# Editing a nanobody against 3-isopropylmalate dehydratase

The target is 3-isopropylmalate dehydratase from Bacteroidota, possibly a single domain of it: MYVRDLNGQQIEVTNLDQAIKQTGLFKEYSHKDESFSEFDKKQKAYWADMYEKLVALKERLSPH

The starting nanobody, numbered sequentially along its chain: QVQLQESGGGLVQPGGSLRLSCTASESILNFYSMGWYRQISGKERELVARIIIESGTIDYSDSVKGRFTITRDNTKNTVYLQMNSLKRGDTAVYYCNAQKKRFGLIAHIWGQGTQVTVSS

The two are predicted to dock like this:
Amino acid sequence: MYVRDLNGQQIEVTNLDQAIKQTGLFKEYSHKDESFSEFDKKQKAYWADMYEKLVALKERLSPH
Amino acid sequence: QVQLQESGGGLVQPGGSLRLSCTASESILNFYSMGWYRQISGKERELVARIIIESGTIDYSDSVKGRFTITRDNTKNTVYLQMNSLKRGDTAVYYCNAQKKRFGLIAHIWGQGTQVTVSS
Repeated sequence: MYVRDLNGQQIEVTNLDQAIKQTGLFKEYSHKDESFSEFDKKQKAYWADMYEKLVALKERLSPH
Repeated sequence: QVQLQESGGGLVQPGGSLRLSCTASESILNFYSMGWYRQISGKERELVARIIIESGTIDYSDSVKGRFTITRDNTKNTVYLQMNSLKRGDTAVYYCNAQKKRFGLIAHIWGQGTQVTVSS
């Protein structure tokens, strides 16, 4: 199973549930120190994009 | 963004030698694996040689065993492919590849490729 990340990089999904759990955590992280504000914004965007793609992949694989 | 830059390709006669280099934009100690693939015209990309970074384990395809040697220089973030006893069947675009593992994901990072042509 493969997805493309926000930067066009090929990402292999070896454990979908683990990846969803971890990306869900990463997309919410922020440093307390405001000097990291721009870094945090970019990281959140990256992991939110990955999270959404992985959730969509799980929905396509799930029987309804 | 991790980037890989290959160099060292070119034209060589059968029986000749070439050395390919691949330099990463970050420490190769951050990778799970690093190595070389090739694409022979009209065929799918195939593994040539790979190092598992943590263990130092090396895989070679059967077609290159005994002729090609993969090595690394961690201080230069570089892996090398020494190609000896080259045959016309080794003509291909050679791609550097690295893998990074993260909690149920593997990022596959590719270089742009370098042409190796074995011809008299």

All structures and binding effects described here are computed, not measured.

## The CDR3 loop

Relative to the starting design, R102->F is predicted to make the nanobody a better binder. Both side chains rest against target W47, but an uncharged aromatic ring probably suits that tryptophan better. Although the binder's F103 loses touch with target F26, this variant becomes the current lead.

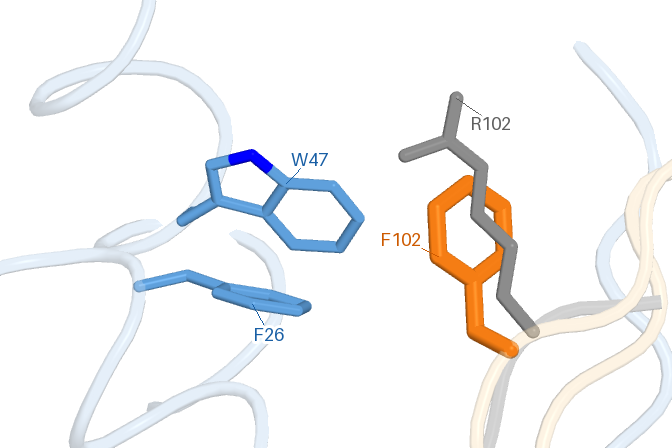
R102->F beside target F26 and W47, with the old side chain gray, the new one orange and target residues blue. Here and below, any dashes link polar atoms that lie close in one sampled model; the text counts only contacts that most of the models share.

Introduce G104->E/L105->H and predicted binding falls steeply. In the lead, G104 hydrogen-bonds through its backbone to target T14, N15 and Q18, while L105 nestles among target I11, V13, A19 and L54. The variant cannot be placed reliably. Polar side chains may suit this greasy patch poorly, but either edit could be responsible.

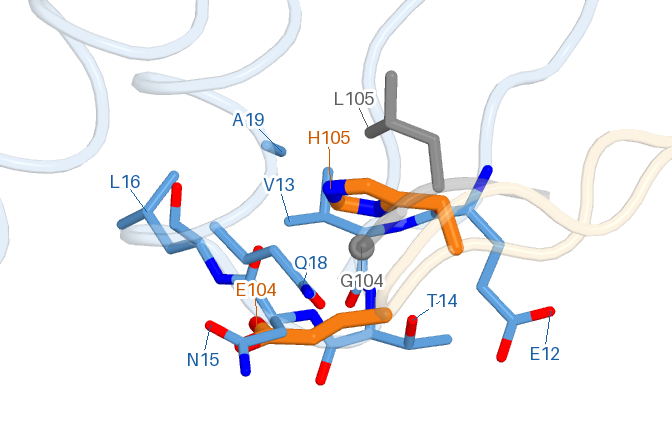
G104->E/L105->H laid onto the earlier design's pose, near target V13, T14, N15, Q18 and A19.

Against the current lead, F103->W/H108->D loses heavily on predicted affinity. F103 had leaned on target Q18 and Q22, while H108 paired backbones with target Q10 and hydrogen-bonded to E12. No trustworthy pose emerges, though aspartate could plausibly repel that glutamate.

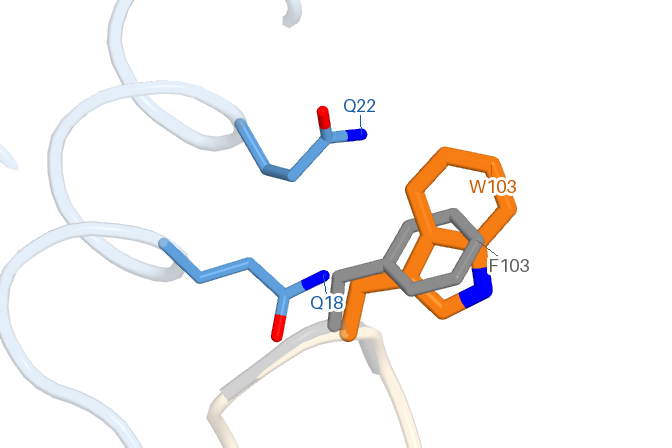
F103->W beside target Q18 and Q22.

## CDR2 and the middle of CDR3

The modelled effect of I58->L on binding is negligible. Neither side chain at this CDR2 position keeps contact with the target. The binder's H108 gains packing against target Q10, but the edit is not kept.

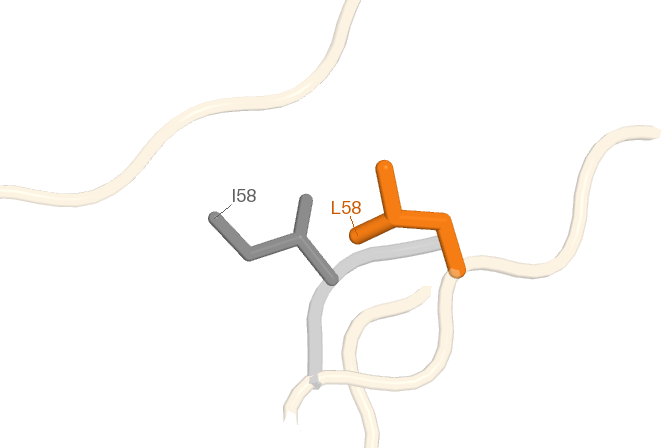
I58->L, with no target residue close enough to draw.

One would expect L105->Y/I109->F to bind far more weakly than the current lead. Tyrosine keeps target I11, reaches W47 and makes a backbone hydrogen bond to T14, but gives up V13, A19 and L54. The binder's F102 also loses target W47, suggesting that the larger ring disrupts the fit. Firmer contact from F109 to target Q9 and a hydrogen bond from binder W110 to target Q10 do not compensate.

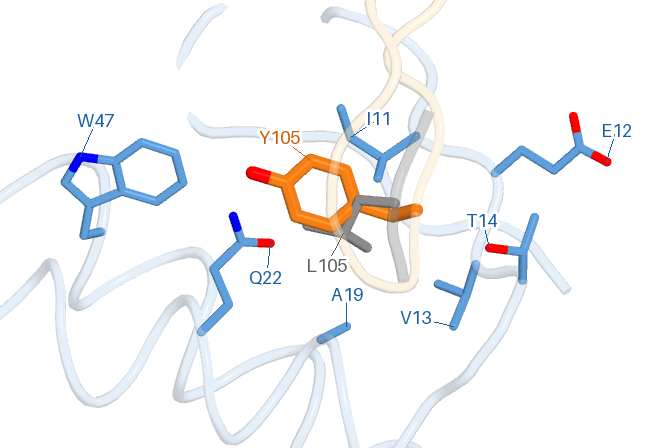
L105->Y among target I11, V13, T14, A19 and W47.

Relative to the current lead, F103->T/G104->S makes a much poorer predicted binder, with no dependable pose. Threonine may be too short to replace the ring lying on target Q18 and Q22, or serine may disturb the backbone bonds around target T14.

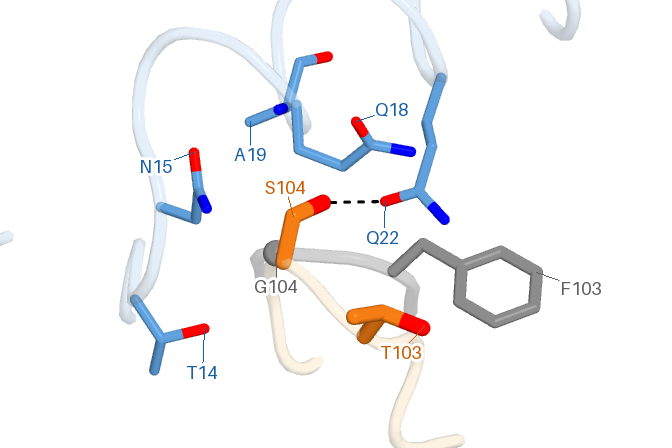
F103->T/G104->S near target T14, N15, Q18, A19 and Q22.

Introduce T57->S and computed binding hardly shifts. This CDR2 residue has no lasting contact with the target, with or without its methyl group, and the lead stands.

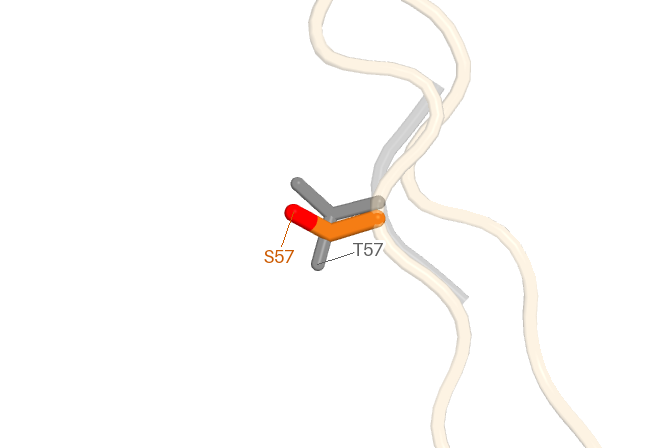
T57->S, with no target residue within drawing range.

## Around position 104, and the other loops

Against the current lead, S33->A/G104->A wins on predicted affinity, and both edits carry forward. A104 keeps glycine's hydrogen bonds to target T14, trades those to N15 and Q18 for Q22, and adds packing against Q18 and A19. The binder's F102 and F103 now both reach target F26, while L105 exchanges target A19 and L54 for W47. The new methyl may seat the loop better against the helix. Position 33, in CDR1, makes no stable contact, but its contribution cannot be separated out.

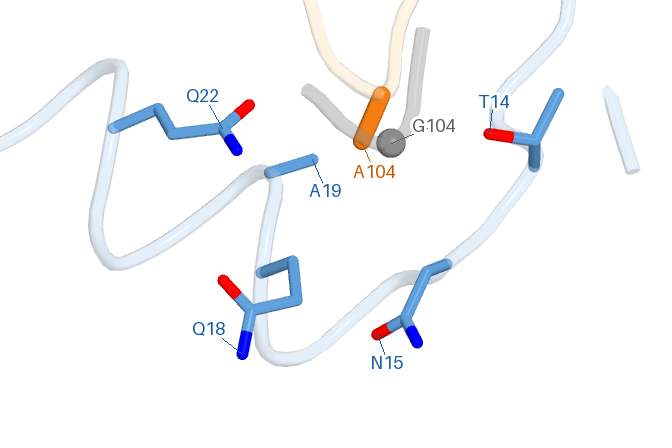
G104->A beside target T14, N15, Q18, A19 and Q22.

The predicted effect of A104->P is weaker binding than the current lead. Proline retains target T14, Q18 and A19 and touches N15, but the hydrogen bond to Q22 disappears. The binder's F103 loses target Q22 and F26, and L105 loses target W47. Proline's rigid backbone, which lacks an amide hydrogen, may pull its neighbours out of position.

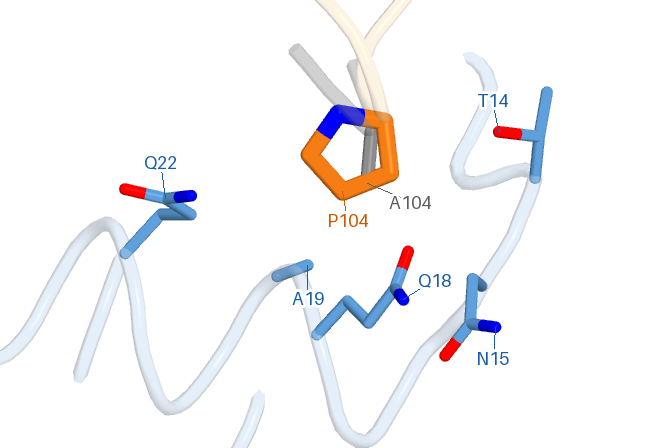
A104->P beside target T14, N15, Q18, A19 and Q22.

One would expect I52->Y/T57->S to bind more tightly than the current lead, and both edits are kept. Neither CDR2 position steadily touches the target before or after, so contacts do not explain the gain. T57->S alone was neutral in an earlier lead, which hints at the tyrosine or the combination.

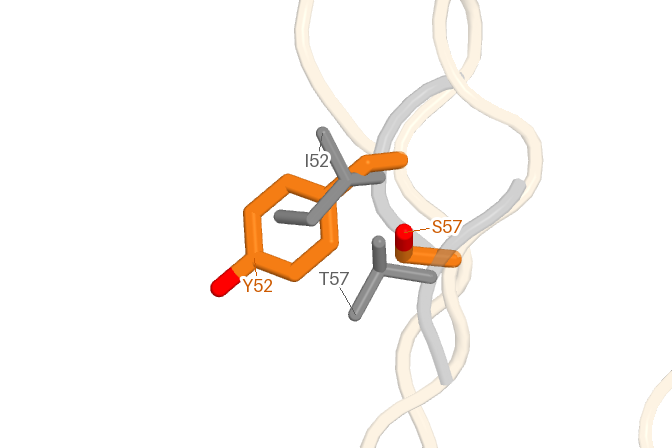
I52->Y/T57->S, with no target residue near enough to show.

## The hydrophobic side chains of CDR3

Relative to the current lead, F103->H/I106->F is a far poorer binder in the predictions. F103 had covered target Q22 and F26, while I106 paired backbones with target E12 and lay against E12 and T14. Histidine is more polar and the new phenylalanine bulkier, but without a reliable pose these explanations remain guesses.

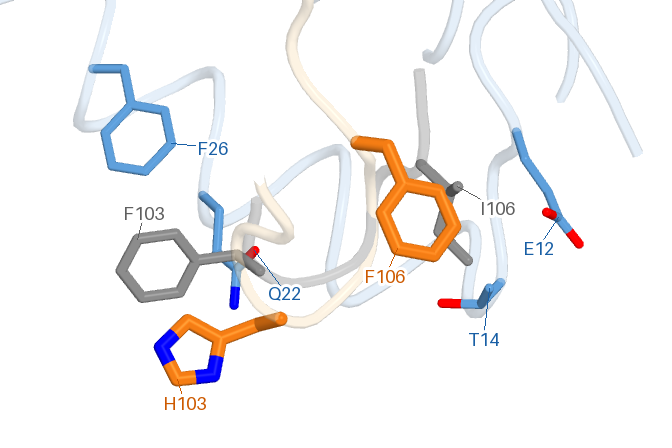
F103->H/I106->F near target E12, T14, Q22 and F26.

Introduce F103->L/L105->E and you get a sharp decline in predicted binding, with no convincing placement. The edits remove the ring beside target F26 and put a charge where L105 met target I11, V13 and W47. Burying a carboxylate there is probably costly.

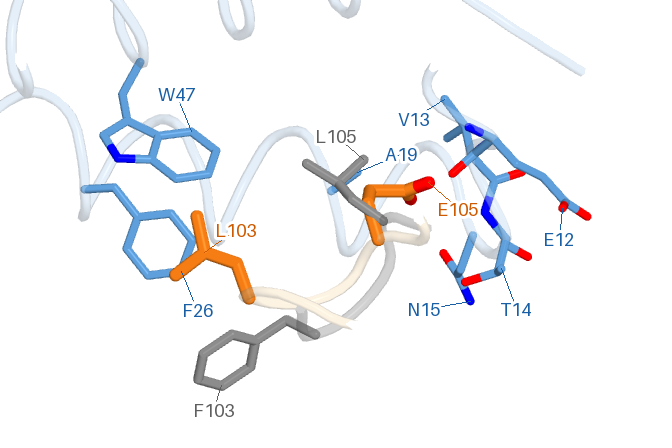
F103->L/L105->E laid onto the earlier design's pose, near target V13, A19, F26 and W47.

Against the current lead, L105->D loses badly on predicted affinity. This edit alone leaves the binding arrangement uncertain. Aspartate is close to leucine in size but charged, supporting the idea that target I11, V13 and W47 need a nonpolar partner.

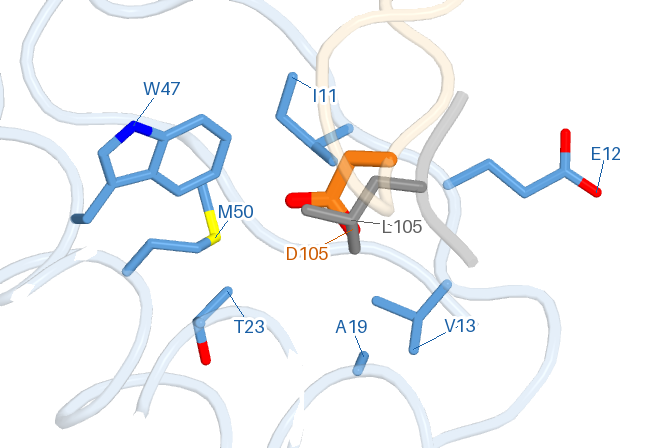
L105->D laid onto the earlier design's pose, near target I11, V13, W47 and M50.

## Along the target's strand and helices

One would expect A104->H/I109->H to bind about as tightly as the current lead, which stays in place. H104 keeps the bonds to target T14 and contact with Q18, gaining N15 but losing A19 and Q22. H109 turns a glancing touch on target Q9 into packing and a hydrogen bond. Gains may offset losses, and position 104 apparently has room for a larger residue.

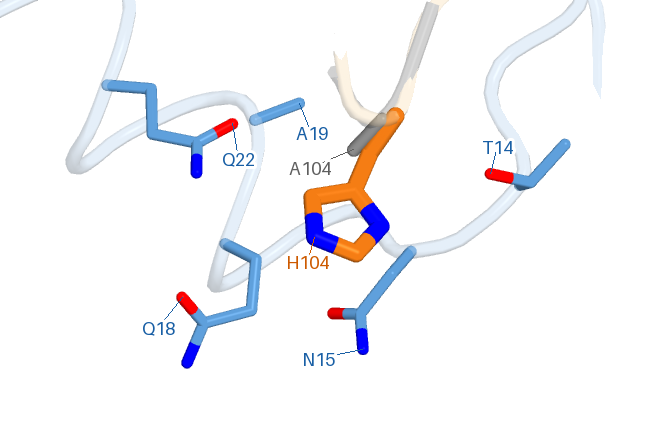
A104->H beside target T14, N15, Q18, A19 and Q22.

The modelled effect of F102->Q/I106->Y is a large drop in binding, with no settled pose. Glutamine removes the ring that met target F26 and W47, while tyrosine may crowd isoleucine's place beside target E12 and T14.

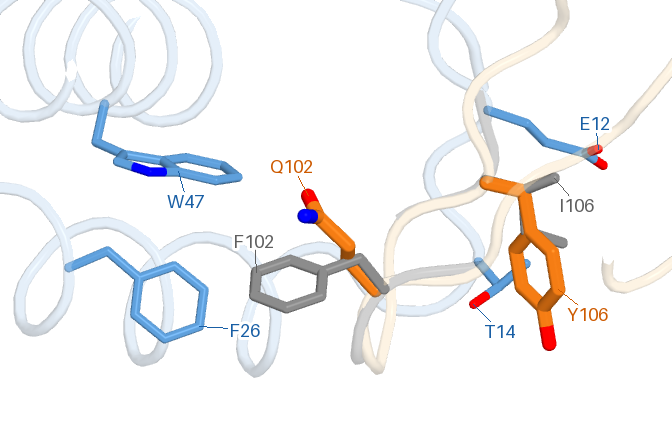
F102->Q/I106->Y near target E12, T14, F26 and W47.

One would expect F102->M/I106->V to bind much more weakly than the current lead. M102 fails to hold target F26 and W47. V106 keeps its backbone pairing with target E12 but loses the packing on E12 and T14, and binder L105 shifts from target W47 to A19. Both edits preserve hydrophobicity, so shape and reach seem to matter too.

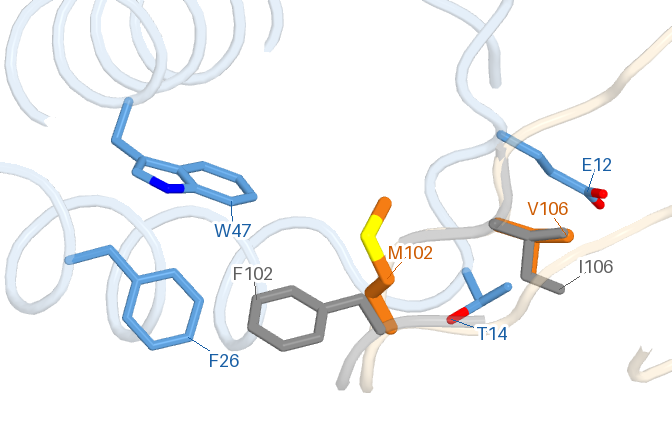
F102->M/I106->V near target E12, T14, F26 and W47.

## What this target wants

The best design carries S33->A/I52->Y/T57->S/R102->F/G104->A. It is predicted to bind far better than the start, with moderate confidence in the modelled interface.

Its sequence: QVQLQESGGGLVQPGGSLRLSCTASESILNFYAMGWYRQISGKERELVARIYIESGSIDYSDSVKGRFTITRDNTKNTVYLQMNSLKRGDTAVYYCNAQKKFFALIAHIWGQGTQVTVSS

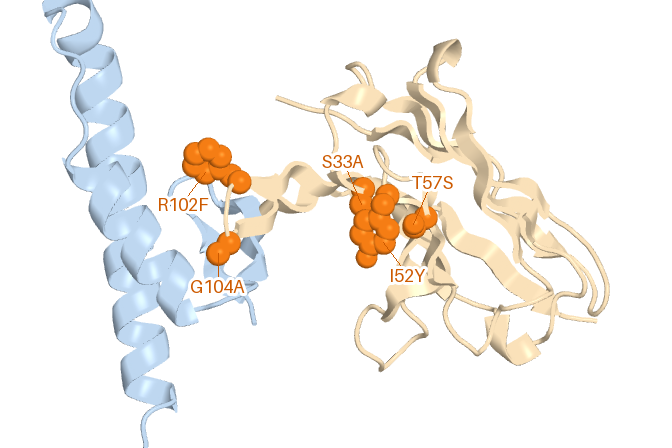
The final complex, with the target pale blue, the binder pale orange and side chains that differ from the start as orange spheres.

The predictions favor an interface carried by CDR3. The backbones of binder A104, I106 and H108 pair with target T14, E12 and Q10, along a strand and the loop after it. H108 also hydrogen-bonds to target E12, and the binder's framework W110 to target Q10.

Around that pairing, they favor phenylalanines at 102 and 103 against target W47, F26 and Q22, leucine at 105 against target I11, V13 and W47, and isoleucine at 106. Alanine suits 104, though histidine is tolerated alongside H109. The CDR2 pair Y52 and S57 is favored for reasons the contacts do not reveal.

The clearest things to avoid are a negative charge at 105 and proline at 104. Rings at 105 or 106 and replacements for F102, F103 or H108 also fare poorly in the predictions, though that evidence comes only from paired edits.